Mutating a nanobody against a Nocardia DUF4351 protein

The target is a DUF4351 domain-containing protein from Nocardia, possibly a single domain of it: MASPTYRDDWVDGLLDQGRAEGEARGEAKMLLRALVARGFVVSDDLRTRILSTSDTEQLEAWMDKAAVADSLDVVFGD

The starting nanobody, numbered sequentially along the chain: QVQLVESGGGLVQVGGSLRLSCVVSGSIFSRADIGWYRQAPGKRREMVADIFSDGDILYAGSVKGRFTISRDNAKKTSYLQMNNVKPEDTGVYYCRLDYRGSYWGQGTQVTVSS

The two are predicted to dock like this:
């Protein structure tokens, strides 16, 4: 079975990078939505922290905590 | 060079309505996320509403159903329509624009009176 061409690998790499960046942004927006749905007050600093986070594992960990936490300190480790 | 100018603030009675505008100078408006924030004396500046560059909208729970954020890319302007205002809506309202960095306006005062 022939391997993909260099052009195919390069294009696939760009598409994967764009998808990963979109996934992190989508998860960050969902986390913000979950926080406000829980009634938390989101500061400008916290919003910046969340939307600037590209690590989807971190975002998902925060989302898991946000579902049940009683405070923002429980979610964000303060 | 990006400048944001908020306007439309003032005195409004409880239950009344007010529309804020944020006019942005610069070419980055249509690519940017736009947010409205408010700050009461002695409190942190809190998110009120966001309208993202892809059109997604998010509201703080305290204003959902009462406030409406919008953007007009041709006019480089964001609007915050405030309906059924409450005393807790009193504060200085700031427009924020996010594109590779954050840009803030100087704010417009909203005072809700009974």
């Amino acid at each position: 079975m022939a391997s993909p061409t260099y052009r195919d690998d390069w294009v696939d790499g760009l598409l994967d990078q764009g998808r990963a960046e979109g996934e992190a942004r989508g998860e960050a927006k969902m986390l913000l939505r979950a926080l406000v749905a829980r009634g938390f007050v989101v500061s400008d600093d916290l919003r910046t922290r969340i939307l600037s986070t590209s690590d989807t594992e971190q975002l998902e960990a925060w989302m898991d905590k946000a579902a049940v936490a009683d405070s923002l300190d429980v979610v964000f480790g303060d | 060079q990006v400048q944001l100018v908020e306007s439309g603030g003032g005195l409004v009675q409880v239950g009344g309505s007010l529309r804020l505008s944020c006019v942005v100078s610069g070419s980055i408006f249509s690519r940017a996320d736009i947010g409205w924030y408010r700050q009461a004396p002695g409190k942190r500046r809190e998110m009120v509403a966001d309208i993202f560059s892809d059109g997604d909208i998010l509201y703080a729970g305290s204003v959902k159903g009462r406030f409406t954020i919008s953007r007009d890319n041709a006019k480089k302007t964001s609007y915050l329509q405030m309906n059924n205002v409450k005393p807790e809506d009193t504060g200085v309202y700031y427009c924020r624009l996010d594109y590779r960095g954050s840009y803030w306006g100087q704010g417009t005062q909203v005072t809700v009176s009974s």

All structures and binding effects here are computed predictions, not laboratory measurements.

The first variant is I57W+Y59L, in the binder's CDR2. The backbone of I57 hydrogen-bonds to target R33, and Y59 grazes target V36. This variant probably binds the target far worse than the starting design, our baseline. No reliable pose emerges. Backbone bonds need no particular side chain, so the substitutions may disturb the local shape instead.

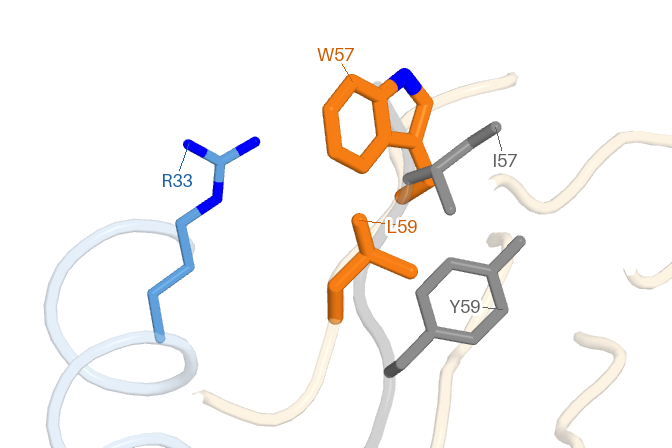
I57W+Y59L near target R33, with old side chains gray, new ones orange and target residues blue. The close-ups each come from a single predicted structure, whose polar contacts are dashed; the text counts only contacts that most of the models share.

Next is D50W+D54E, also in CDR2. D50 lies against target R47 and forms a salt bridge with it, while D54 pairs with target K29. The computed result is much weaker binding. The complex is too uncertain to read. E54 keeps its charge, so trading the acid at 50 for a bulky ring is the likelier cause.

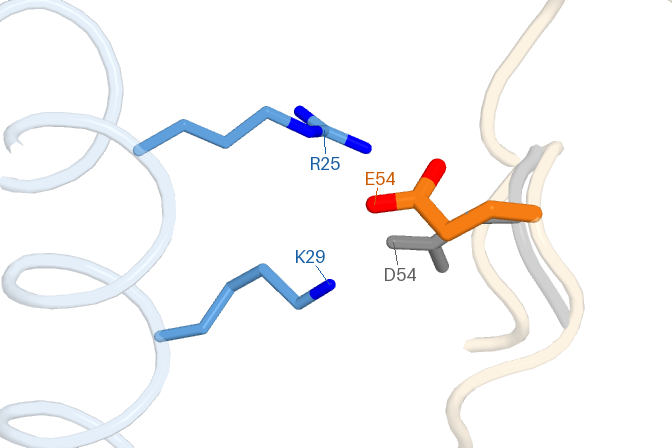
D54E overlaid on the baseline pose, with target R25 and K29.

I34V+R100G changes a CDR1 and a CDR3 residue, neither in steady contact with the target. When it is applied, predicted binding stays about the same. The new residues make no lasting contact either, which likely explains the tolerance. The baseline stays.

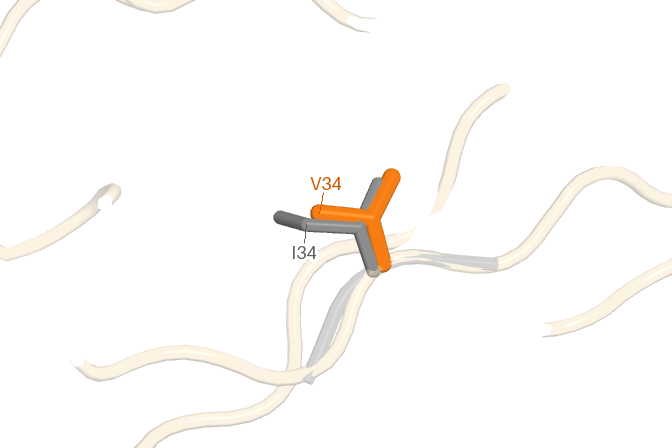
I34V, with no target residue close enough to draw.

In L58D+R96Q, the original CDR2 leucine rests on target L32, R33 and V36. R96, in CDR3, hydrogen-bonds to target T48 and the backbone of target D44, while sitting near the like charge of target R47. With these mutations in place, the modelled target is engaged far worse than by the baseline. No pose is trustworthy. Aspartate seems ill suited to a largely nonpolar patch, and glutamine may not reproduce the arginine's bonds.

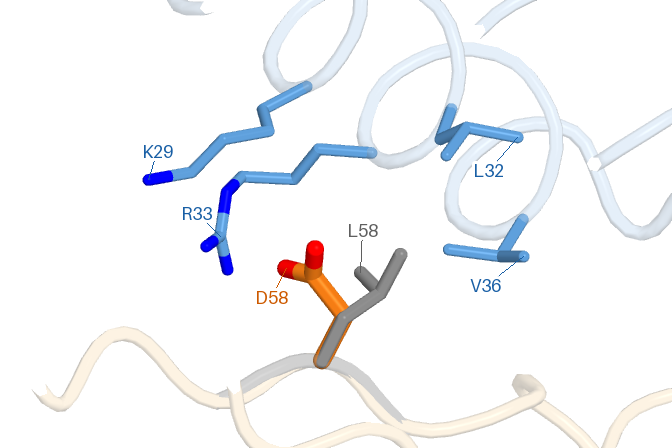
L58D overlaid on the baseline pose, with target K29, L32, R33 and V36.

S53Q+D56G alters two CDR2 residues: S53 brushes target R25, and D56 both lies against target K29 and pairs with its charge. Judged against the baseline, the predicted hold is much looser. The binder finds no dependable placement. Glycine offers the lysine neither charge nor packing, though the longer side chain at 53 could also interfere.

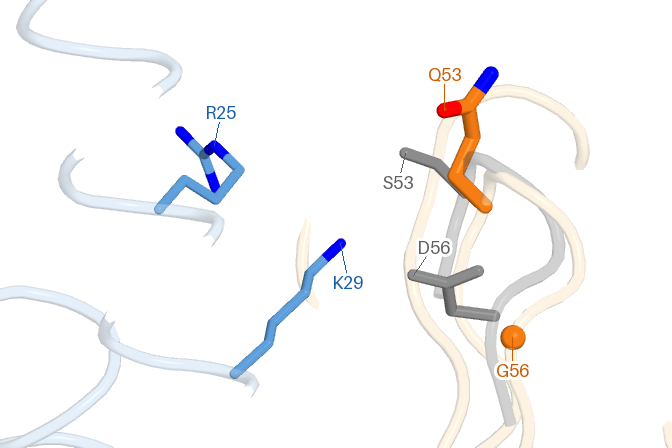
S53Q+D56G with target R25 and K29.

D50G+I57T revisits the acid paired with target R47 and the residue whose backbone bonds to target R33. The variant probably binds far worse. Its pose is unresolved. Losing the acid is a plausible cause, but T57 may contribute.

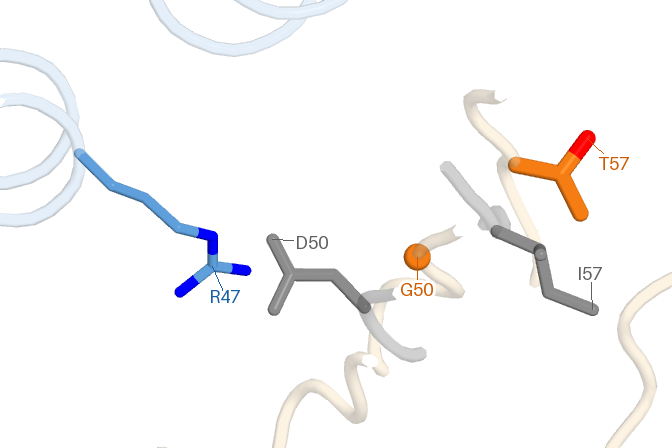
D50G+I57T with target R47.

F52V+D54N replaces the CDR2 ring lying on target K29 and L51, along with an acid paired to that lysine. The calculation gives much weaker binding. There is no credible pose to inspect. Less nonpolar surface and less negative charge could both reduce the support for target K29.

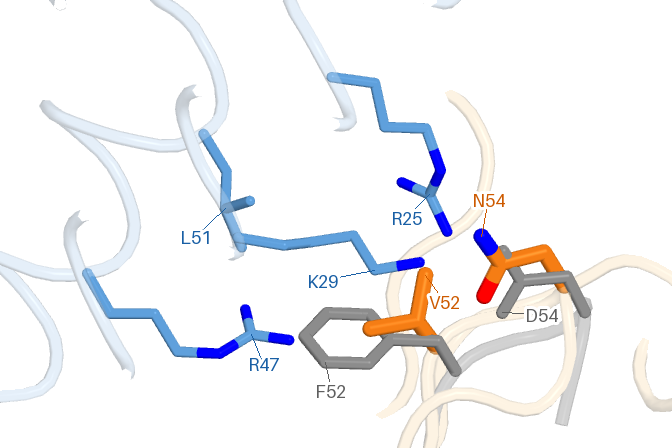
F52V+D54N overlaid on the baseline pose, with target R25, K29, R47 and L51.

R96K+D98N acts in CDR3, where R96 bonds to target T48 and the D44 backbone, and D98 forms a salt bridge with target R47. When it is applied, contact with the target should weaken. K96 keeps the T48 bond and stays near target R47, but trades the backbone bond for a salt bridge to target D44. N98 only skims target R47. In the binder's framework, R45 loses its salt bridge to target D44, while Y37 and M47 settle against target R47. Lysine may be competing with R45 for the same acid, though the two mutations cannot be separated.

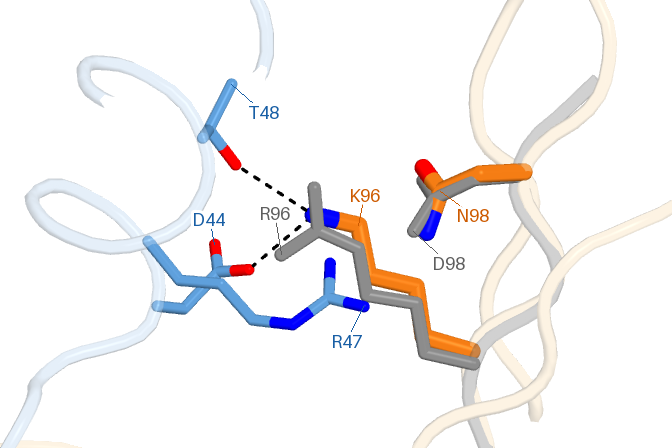
R96K+D98N with target D44, R47 and T48.

F52R+L58E puts charges in place of the ring on target K29 and L51 and the leucine on target L32, R33 and V36. With this pair, predicted engagement is far poorer than the baseline's. No convincing complex forms. Arginine may be repelled by the lysine, and glutamate is probably a poor partner for the nonpolar residues.

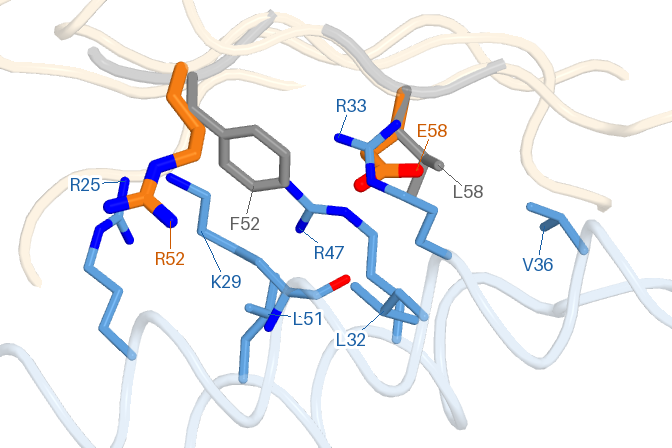
F52R+L58E overlaid on the baseline pose, with target residues including K29, L32, V36 and L51.

F52D+D56E changes two residues that lie against target K29, one aromatic and one acidic. Relative to the baseline, the modelled hold is much looser. The pose is again unreliable. Extra negative charge apparently cannot replace the ring's packing, unless the longer acid at 56 is itself the problem.

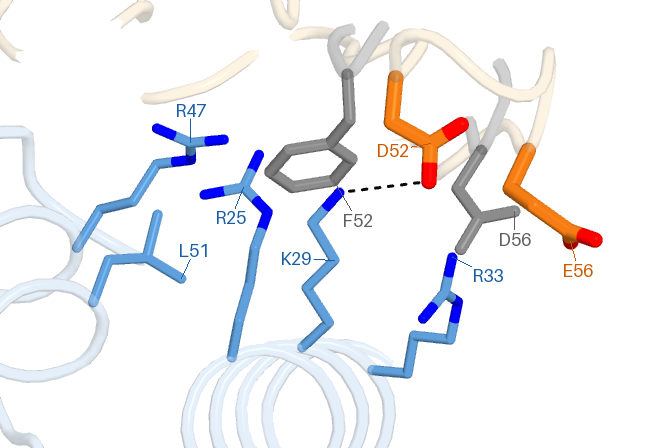
F52D+D56E with target R25, K29, R33, R47 and L51.

D50N+D56Y neutralizes the acids paired with target R47 and K29, respectively. This variant probably binds far worse. Its placement cannot be trusted. Asparagine nearly matches aspartate in shape, so charge may be what matters at 50, but the change at 56 confounds that reading.

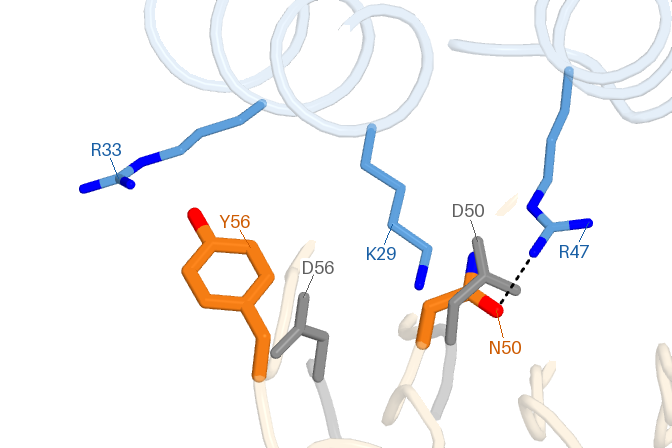
D50N+D56Y with target K29, R33 and R47.

F52V+D56T shrinks the ring on target K29 and L51 and removes an acid beside the lysine. Much weaker binding is computed. No well-defined pose results. Both new side chains are short and branched, and probably cover the lysine poorly.

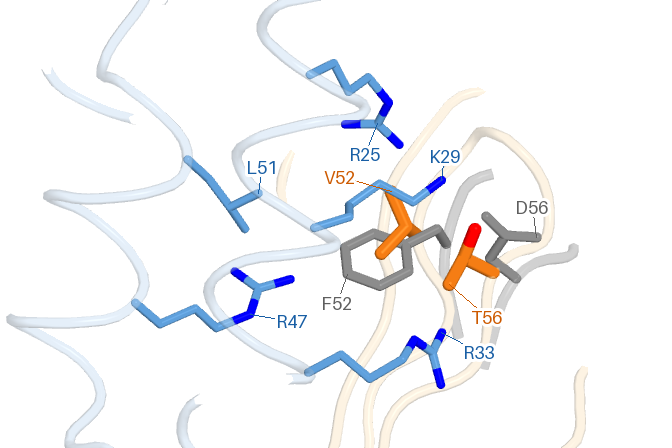
F52V+D56T overlaid on the baseline pose, with target R25, K29, R33, R47 and L51.

D50E+D98W changes both acids that form salt bridges with target R47. When it is applied, contact with the target should strengthen, and it becomes the baseline. E50 keeps its salt bridge, and W98 lies across target R47, T48 and L51. Binder D33, in CDR1, now pairs with target R47 as well as R25, and binder S53 hydrogen-bonds to target R25. Lost are the binder's Y37 bond to target R47, F52 packing on target L51 and R96 bond to the target D44 backbone. The arginine seems well served by acids at 33 and 50, leaving 98 free to pack, but neither mutation can be credited alone.

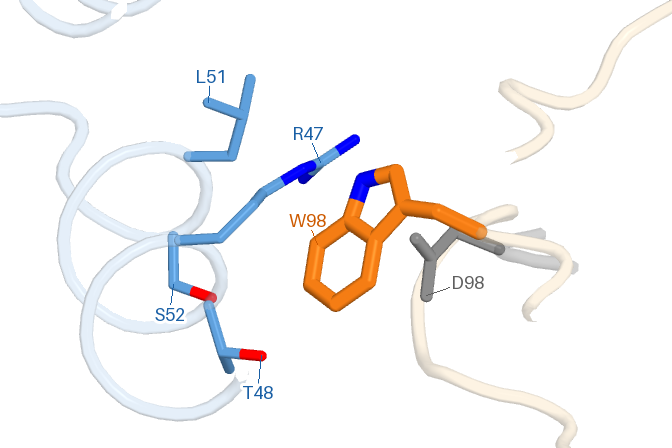
D98W with target R47, T48, L51 and S52.

Y59F+R96F starts from this baseline, where Y59 grazes target V36 and R96 sits near the like charge of target R47. With it in place, the target is predicted to be engaged far worse. F59 still grazes V36, and F96 rests on R47. However, binder R45 loses a backbone hydrogen bond to target D44, and W98 leaves target L51. The new ring may displace its neighbors, outweighing any relief from repulsion.

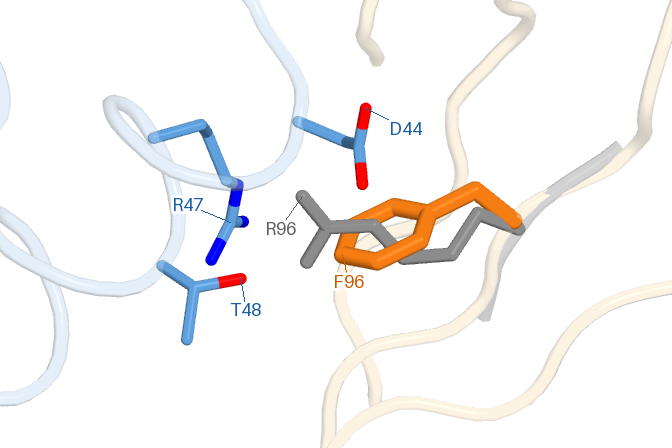
R96F with target D44, R47 and T48.

D56Y+R96D removes an acid paired with target K29 and reverses the charge next to target R47. Against the baseline, the expected hold is much looser. No usable pose emerges. D96 might attract R47, but it could also be repelled by target D44, and the lost salt bridge at 56 may be enough on its own.

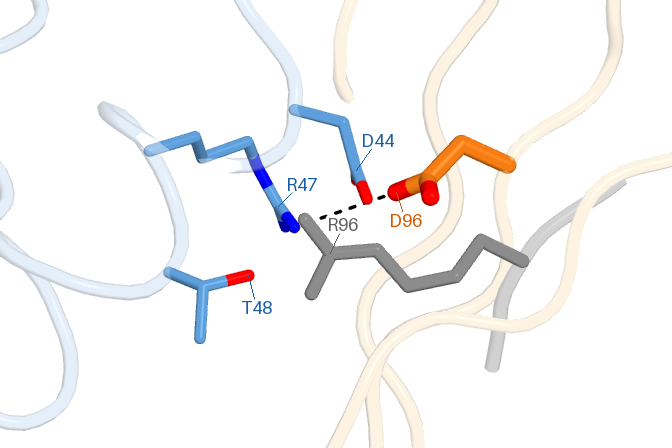
R96D with target D44, R47 and T48.

D33N+L58S replaces the acid bridging target R25 and R47 and the leucine on target L32, R33 and V36. The variant probably binds far worse. The modelled complex is too doubtful to interpret. Asparagine cannot form salt bridges and serine offers little nonpolar surface, so either could be responsible.

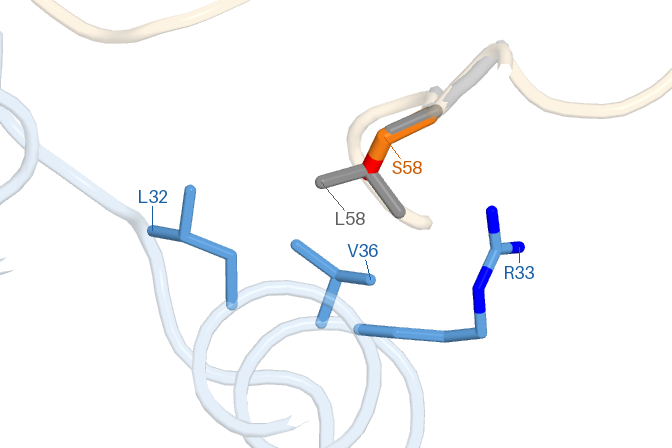
L58S overlaid on the baseline pose, with target L32, R33 and V36.

W98T+S102D lies in CDR3, where W98 covers target R47, T48 and L51 and S102 just reaches target T48. Tighter binding is computed, and both mutations are carried forward. T98 packs against target R47 alone, D102 hydrogen-bonds to target T48, and binder R96 regains its bond to the target D44 backbone. The smaller threonine may leave room for these polar contacts, although the pair is not tested separately.

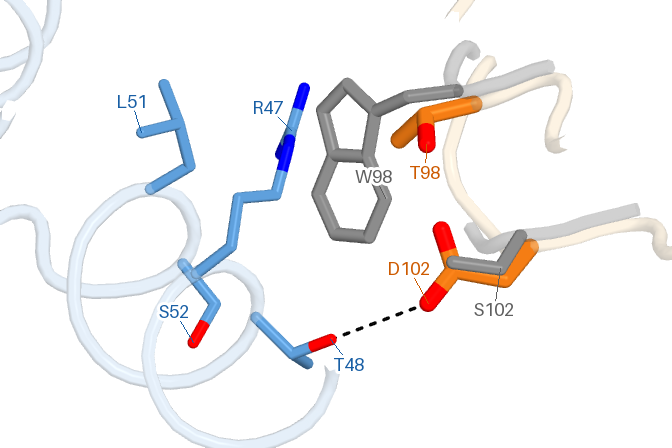
W98T+S102D with target R47, T48, L51 and S52.

The best design carries D50E+D98T+S102D relative to the start and is predicted to bind better, with a moderately confident interface: QVQLVESGGGLVQVGGSLRLSCVVSGSIFSRADIGWYRQAPGKRREMVAEIFSDGDILYAGSVKGRFTISRDNAKKTSYLQMNNVKPEDTGVYYCRLTYRGDYWGQGTQVTVSS

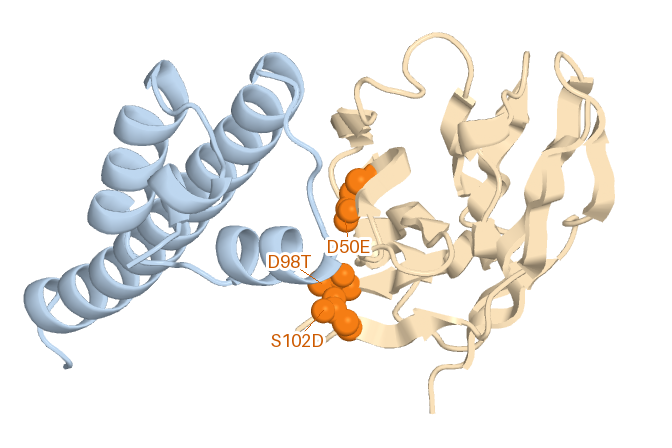
The final complex, with the target pale blue, the binder pale orange and side chains that differ from the start as orange spheres.

Against this target, the predictions favor acids facing its basic helical residues: binder D33 for target R25 and R47, E50 for target R47, and D54 and D56 for target K29. Position 50 can take either acid, whereas every variant that neutralizes it fares far worse. They also favor nonpolar packing, with binder F52 on target K29 and L58 on target L32 and R33. Small or charged replacements at these two positions are best avoided.

In CDR3, the predictions favor arginine at 96, despite the nearby like charge, with D102 joining it in bonding to target T48. Position 98 needs no acid, and a modest side chain against target R47 suffices. The binder's framework completes the site, with Y37, R45 and W104 around target D44, E46 on target V41, and M47 bonding backbone to backbone with target V42, though none of these is mutated here. Since all mutations come in pairs, each single-position preference remains an inference.